# Reading the interface of a Sulfobacillus nucleotidyltransferase binder

The surface this binder covers, on a polymerase beta nucleotidyltransferase domain-containing protein from Sulfobacillus, spans an exposed strand, an arginine-rich helix and a patch where aromatic and acidic side chains meet.

Target: MPMVTEELINGYVRKIVETVDPDAVILFGSHARNQASSESDIDLLVLYSGRRLREVQRKAYVALAGRTYAVDLIVRDPADLRERLKWPDPFVENILREGKVLYAKPHSPGMTLFRHS

Starting minibinder, 93 residues: MKKVSLKEFLEKAELSKTARMFLESILLRNPDAEVFAEIETVEFNGEEVEHITIYVPLDPGSYDPDDPKKPFISISNKKKRIKKIKELFEELQ

The predicted pose of the binder on its target:
Amino acid sequence: MPMVTEELINGYVRKIVETVDPDAVILFGSHARNQASSESDIDLLVLYSGRRLREVQRKAYVALAGRTYAVDLIVRDPADLRERLKWPDPFVENILREGKVLYAKPHSPGMTLFRHS
Amino acid sequence: MKKVSLKEFLEKAELSKTARMFLESILLRNPDAEVFAEIETVEFNGEEVEHITIYVPLDPGSYDPDDPKKPFISISNKKKRIKKIKELFEELQ
């Protein structure tokens, strides 16, 4: 099985962006850590400030139908995510630490969560 | 609506590492959490593909599937994962 490339992942991100117009898309997990195998899921966090996040997630998932590699897709409202960070959350903290921003709108409200020095 | 305790779900379901870590982080803060799944069929190129979304309502009385501010995750639809999830929720009817 061919290795997952950055170009392939960016292609998935473009399809998501065209379909749901999110605030941002962040790669996390083993692919972001450069520790992925050919069997690793591609883990994507989609930040979306609107309503109907379940439908946004469905549309984004369907936009990737026919993909060769498994994708885990999480859609979150950045305001809700910011509220949850008032308490320790190891899952979210790992994403903030290791995540790679692959797409973001200019002046996106969710991107303050991913600024690092 | 079919619900399973999050603890039992984590013990029995076949999950990706990411989905497991997500759900474990919620269990730490809410040991009595419950989960439920929505399984829907969507069409791709004339074939049906199943989409599974796992929800963990932190306030069960306020769940709204059209505006879920509660944690949820779509998991990859590998056959083994889907089969285990269906069996688990069917057992709790």

The binder's strand 3 pairs with the target's strand at Leu73, its strands 1 and 2 face the helix around Arg58, and its helix 2 lies over target Phe28, Asp43 and Phe91. All structures and changes in binding here come from computation, not measurement.

Each step is compared with the parent, the best design so far. Replacements are always in the binder, and the residues they contact belong to the target.

## Strand 3 and its neighbours

Q: True or false: leucine 58 to phenylalanine with isoleucine 73 to alanine weakens predicted binding.

A: False; it barely shifts, and the parent stays. Loop residue 58 gives up Arg84, and the shortened strand 3 residue only grazes Ile74. Binder Ser25 and Arg29 pick up Arg84, perhaps compensating.

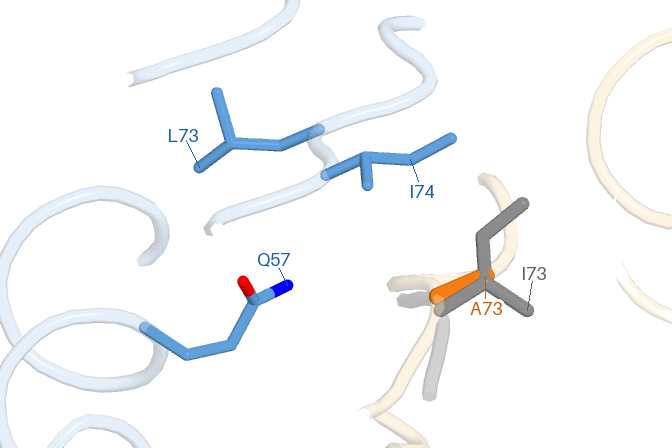
Isoleucine 73 to alanine beside Gln57, Leu73 and Ile74, with the old side chain gray, the new one orange and target residues blue. Here and below, any dashes link polar atoms that lie close in one sampled model; the description keeps to bonds found in a majority of the models.

Q: Would glutamate 40 to tyrosine with isoleucine 75 to lysine be expected to mature affinity?

A: No, predicted affinity erodes, and both are dropped. Loop residue Lys75 gains packing and a backbone hydrogen bond with Tyr61. But on strand 1, Tyr40 trades a salt bridge to Arg58 for contact with Val62, plausibly a poor exchange beside a positively charged helix.

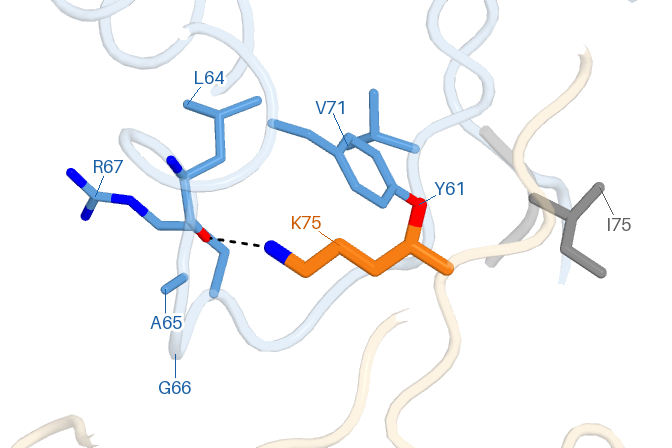
Isoleucine 75 to lysine near target Tyr61, Arg67 and Val71, with the old binder laid onto the new pose.

Q: Does phenylalanine 72 to methionine with serine 76 to glycine impair modelled binding?

A: No, it improves, giving a new parent. On strand 3, Phe72 rests on Leu53 alone, whereas flexible Met72 also reaches Arg54 and Gln57. Just beyond the strand, Gly76 keeps the backbone hydrogen bond to Asp72 and adds one to Val71, extending the pairing. Either replacement could be responsible.

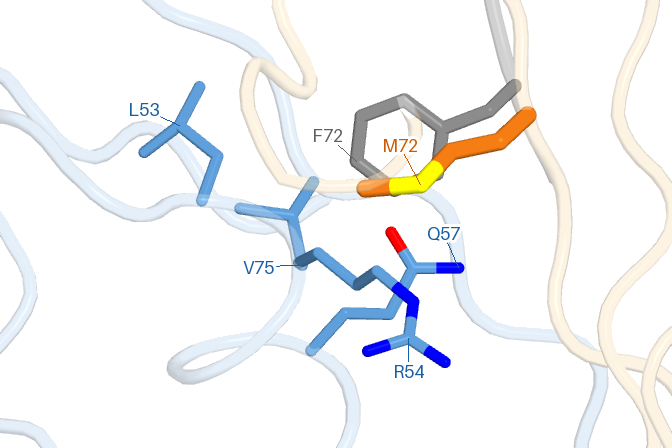
Phenylalanine 72 to methionine among target Leu53, Arg54 and Gln57.

## Helix 2 and the surrounding loops

Q: Is the threonine 18 to serine variant predicted to bind more strongly or more weakly than the parent?

A: More strongly, and this lone replacement is kept. Both hydroxyls hydrogen-bond to Asp43, and both residues sit against Phe28. Serine loses touch with Phe91, while binder Met21 gains Asn94. Shedding a methyl group may let helix 2 settle better, though hydrogen bonds lost elsewhere leave that uncertain.

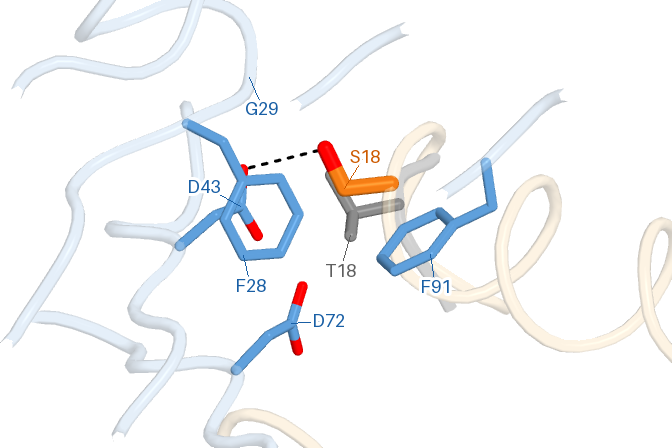
Threonine 18 to serine beside target Phe28, Asp43 and Phe91.

Q: What is the predicted consequence of isoleucine 75 to phenylalanine with lysine 78 to tyrosine?

A: Greatly reduced binding, so the parent stands. In the loop after strand 3, Lys78 forms a salt bridge with Asp41 and a hydrogen bond to the Glu39 backbone. Tyrosine retains only the packing on Ala70. Residue 75 makes little contact either way, making the lost charge the likelier cause.

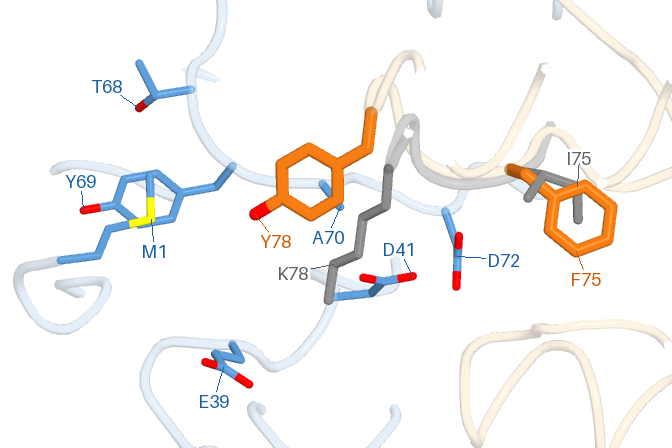
Lysine 78 to tyrosine and isoleucine 75 to phenylalanine near target Glu39, Asp41, Ala70 and Asp72.

Q: True or false: glutamate 43 to lysine with lysine 69 to arginine lowers predicted affinity.

A: False; it hardly moves, and neither is kept. Position 43, on strand 1, has no lasting target contact with either charge. Loop residue Arg69 leans more fully on Asp80, but binder Met21 lets go of Asn94.

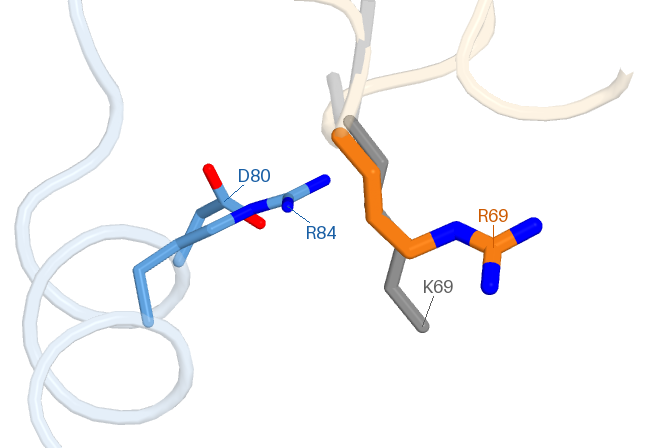
Lysine 69 to arginine near target Asp80 and Arg84.

Q: Would methionine 21 to leucine with isoleucine 75 to valine count as affinity-maturing?

A: Yes, predicted affinity rises, and both carry forward. Branched, nonpolar Leu21 adds Pro90 to the Phe91 and Asn94 contacts of methionine, and binder Ser25 now hydrogen-bonds to the Phe91 backbone. Val75 gains a backbone hydrogen bond to Tyr61. The two contributions cannot be separated.

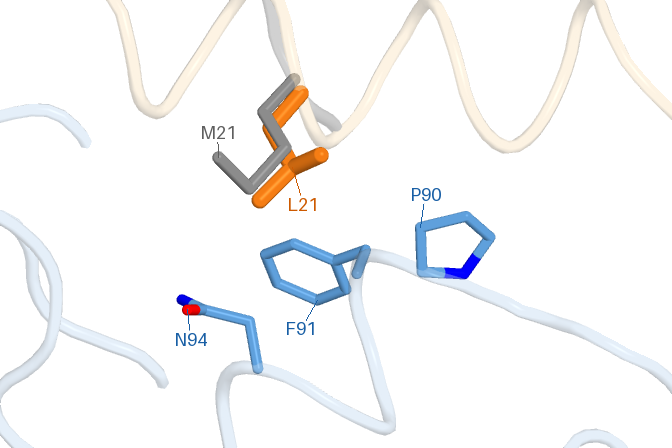
Methionine 21 to leucine against target Pro90, Phe91 and Asn94.

Q: Is serine 18 to methionine with leucine 21 to threonine expected to impair binding?

A: Yes, modelled binding suffers, and the parent remains. Met18 reaches further, to Asp72 and Ile74, but has no hydroxyl for Asp43. The smaller Thr21 holds only Phe91. The pair seems to put grease where polarity suits, and polarity where grease suits.

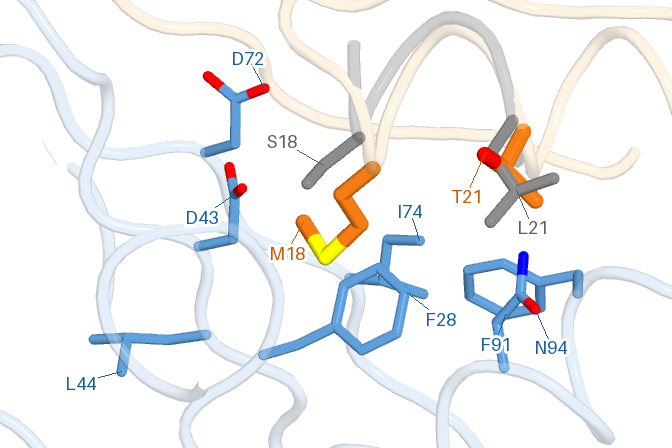
Serine 18 to methionine and leucine 21 to threonine near target Phe28, Asp43, Phe91 and Asn94.

Q: With serine 16 to aspartate, leucine 28 to valine and serine 74 to isoleucine, is predicted binding stronger or weaker?

A: Far weaker, and all are discarded. No reliable bound arrangement emerges, so only the parent's contacts can guide us. Loop residue Ser16 lies by Asp41 and hydrogen-bonds to Asp72, where another acid could be repelled. Leu28 on helix 2 covers Pro90, and Ser74 on strand 3 hydrogen-bonds to Gln57.

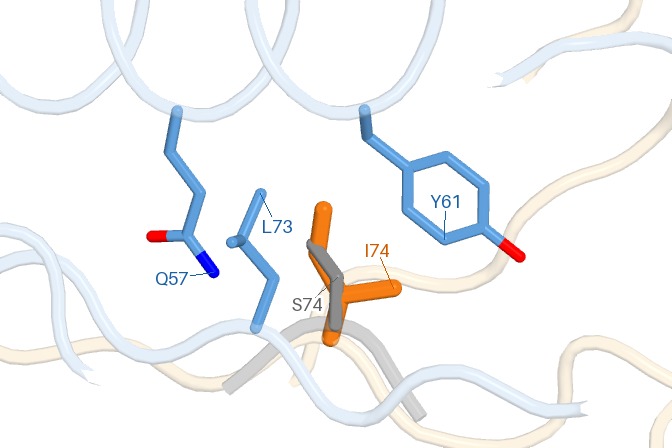
Serine 74 to isoleucine with target Gln57, Tyr61 and Leu73.

Q: How would you summarise the computed effect of serine 25 to tyrosine?

A: Reduced binding, so serine stays. The ring lies on Pro90 and Phe91, but the hydrogen bond to the Phe91 backbone disappears. Binder Ser18 also loses Phe28, and Leu21 loses Pro90 and Asn94, suggesting that the bulk props helix 2 away.

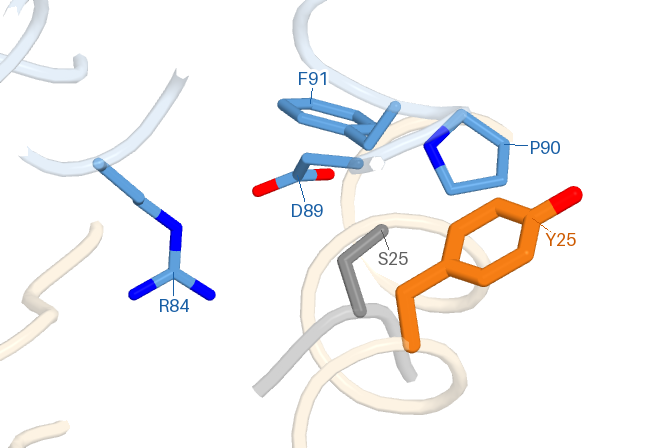
Serine 25 to tyrosine beside target Pro90 and Phe91.

Q: True or false: phenylalanine 22 to threonine with valine 42 to phenylalanine makes a weaker predicted binder.

A: True, much weaker, and neither is retained. On helix 2, Phe22 spans Ile74 and Phe91, while threonine reaches only Phe91; binder Leu21 and Leu28 also slip off Pro90. On strand 1, Phe42 adds Ala65 to its Val62 contact, apparently too little to compensate.

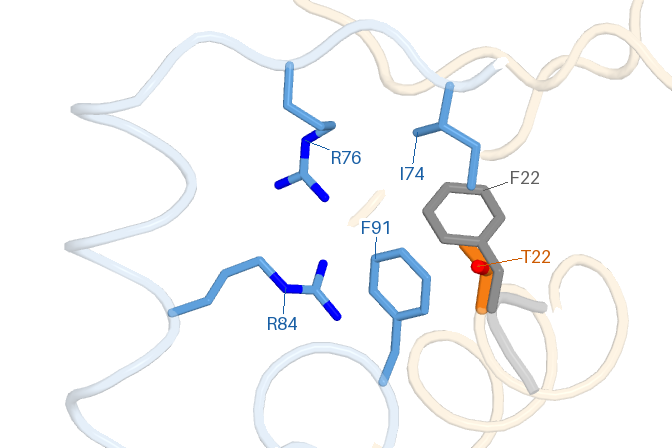
Phenylalanine 22 to threonine near target Ile74 and Phe91.

## Strand 3 and the loops at either end

Q: Would methionine 72 to glutamine, isoleucine 73 to serine and glycine 76 to alanine together mature predicted affinity?

A: No, it falls steeply, and the parent is unchanged. The variant cannot be placed on the target with confidence. Polar residues replace the nonpolar ones covering Leu53 and Ile74, and alanine may restrict the backbone shape that lets Gly76 pair with Val71. Any of these could matter.

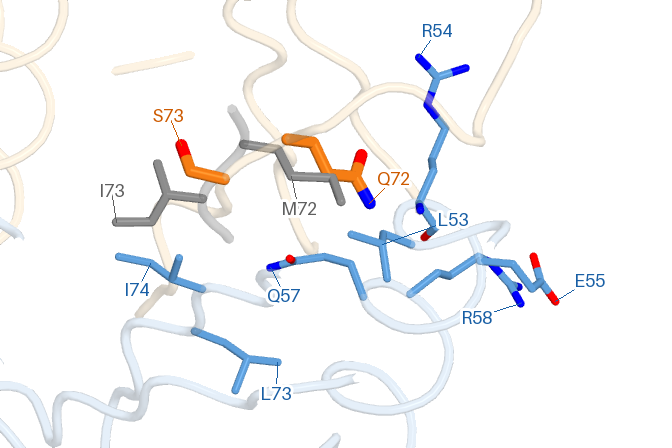
Methionine 72 to glutamine and isoleucine 73 to serine near target Leu53, Gln57 and Ile74, with the variant laid onto the earlier design's pose.

Q: Does methionine 72 to threonine with lysine 78 to glutamate impair computed binding?

A: Yes, severely, and both are set aside. Thr72 hydrogen-bonds to Gln57 but abandons methionine's broad packing. Glu78 loses all of lysine's steady contacts, as might be expected of a negative charge near Asp41.

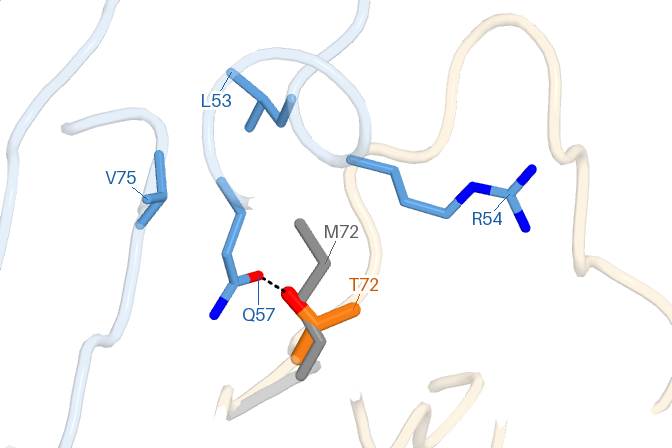
Methionine 72 to threonine beside target Leu53, Arg54 and Gln57.

Q: Is the variant with serine 74 to isoleucine and valine 75 to isoleucine a stronger or weaker predicted binder?

A: Weaker, so the parent holds. Ile74 preserves the backbone pairing with Leu73 but cannot hydrogen-bond to Gln57 as serine does. Ile75 loses the backbone hydrogen bond to Tyr61. Added nonpolar surface seemingly fails to repay those losses.

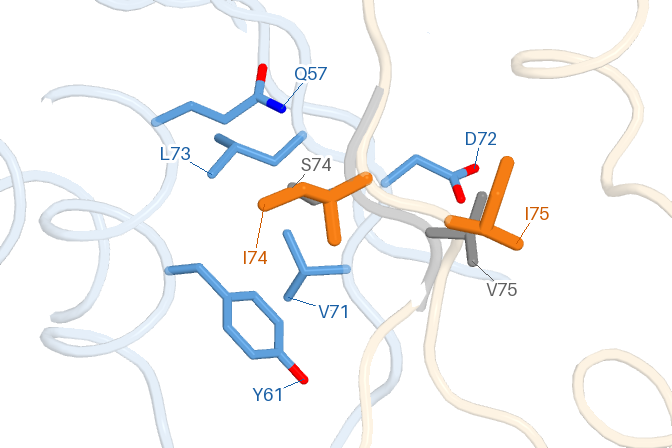
Serine 74 to isoleucine and valine 75 to isoleucine near target Gln57, Tyr61 and Leu73.

Q: What do phenylalanine 22 to tyrosine, proline 68 to aspartate and lysine 70 to leucine mean for predicted binding?

A: Enhanced binding, and all three enter the parent. Tyr22 keeps the aromatic contact with Ile74 and Phe91. In the loop before strand 3, Pro68 only brushes Leu53, whereas Asp68 nestles against Arg51 and Leu53 and hydrogen-bonds to the backbone of Arg52 and Leu53. Leu70 adds a backbone hydrogen bond to Arg76. The new contacts point to this loop, without singling out one replacement.

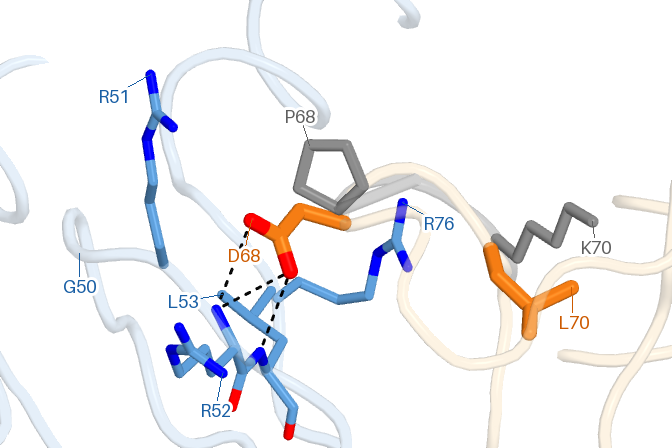
Proline 68 to aspartate and lysine 70 to leucine near target Arg51, Arg52, Leu53 and Arg76.

## Strand 1 and the wider interface

Q: True or false: serine 18 to threonine, phenylalanine 44 to glutamate and aspartate 68 to glutamate together weaken modelled binding.

A: True, and none is kept. Thr18 and Glu68 preserve their predecessors' hydrogen bonds, and Glu44 on strand 1 even adds one to the Gly66 backbone. However, binder Leu21 loses Pro90 and Ser25 loses Phe91. Threonine may be unsettling helix 2, consistent with its earlier comparison against serine.

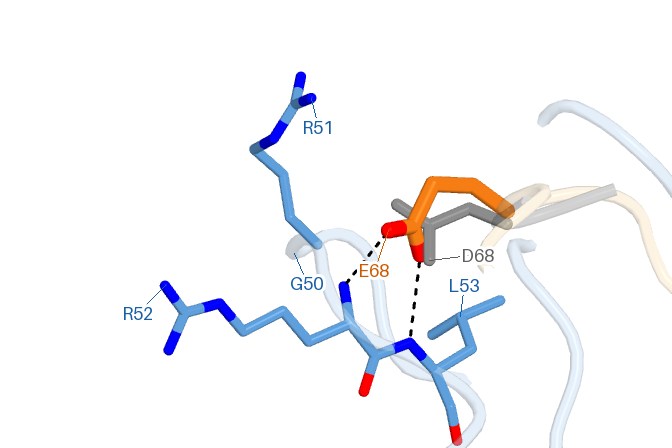
Aspartate 68 to glutamate beside target Arg51, Arg52 and Leu53.

Q: Would valine 42 to isoleucine, phenylalanine 44 to valine and valine 49 to isoleucine be expected to mature affinity?

A: No, predicted affinity stays flat, and the parent is retained. Ile42 gains packing on Val62, Val44 keeps Ala65 but loses Gly66, and Ile49 on strand 2 just skims Gly66. These modest nonpolar exchanges may cancel.

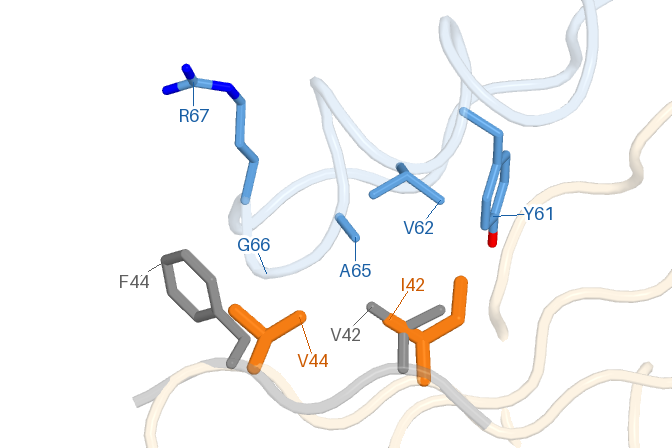
Phenylalanine 44 to valine and valine 42 to isoleucine near target Val62, Ala65 and Gly66.

## What this surface asks of a binder

The best design carries Ser18, Leu21, Tyr22, Asp68, Leu70, Met72, Val75 and Gly76. Its modelled interface is confident, and its predicted binding is far better than the starting design's.

Final sequence: MKKVSLKEFLEKAELSKSARLYLESILLRNPDAEVFAEIETVEFNGEEVEHITIYVPLDPGSYDPDDDKLPMISVGNKKKRIKKIKELFEELQ

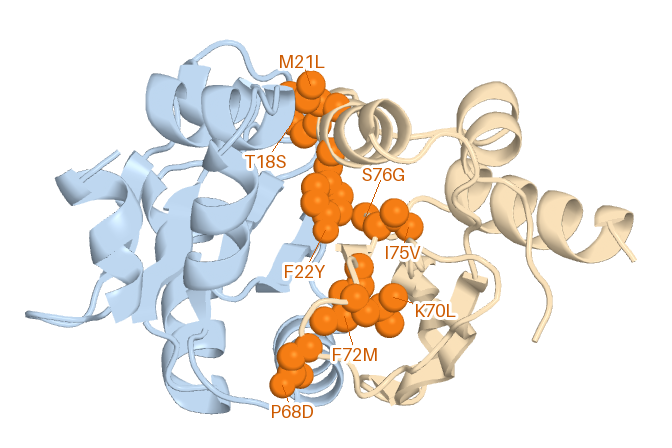
The final complex, with the target pale blue, the binder pale orange and side chains that differ from the start as orange spheres.

On the binder's helix 2, the predictions favor small hydroxyl side chains at 18 and 25, facing Asp43 and the Phe91 backbone, with leucine at 21 and an aromatic ring at 22 covering the nonpolar patch. Along strand 3 and the following loop, they favor flexible, nonpolar Met72, Ser74 for Gln57, compact Val75 and Gly76 for backbone pairing.

Charges flank that strand: binder Asp68 meets the backbone at target Arg52 and Leu53, Glu40 meets Arg58, and Lys78 meets Asp41. Positions 43 and 69, and nonpolar swaps at 42, 44 and 49, appear more forgiving.

Most of these preferences are inferred from grouped replacements. With that caution, the predictions favor avoiding bulk at binder positions 18 and 25, acids at 16 and 78, polar residues at 21 and 72, and the loss of the ring at 22.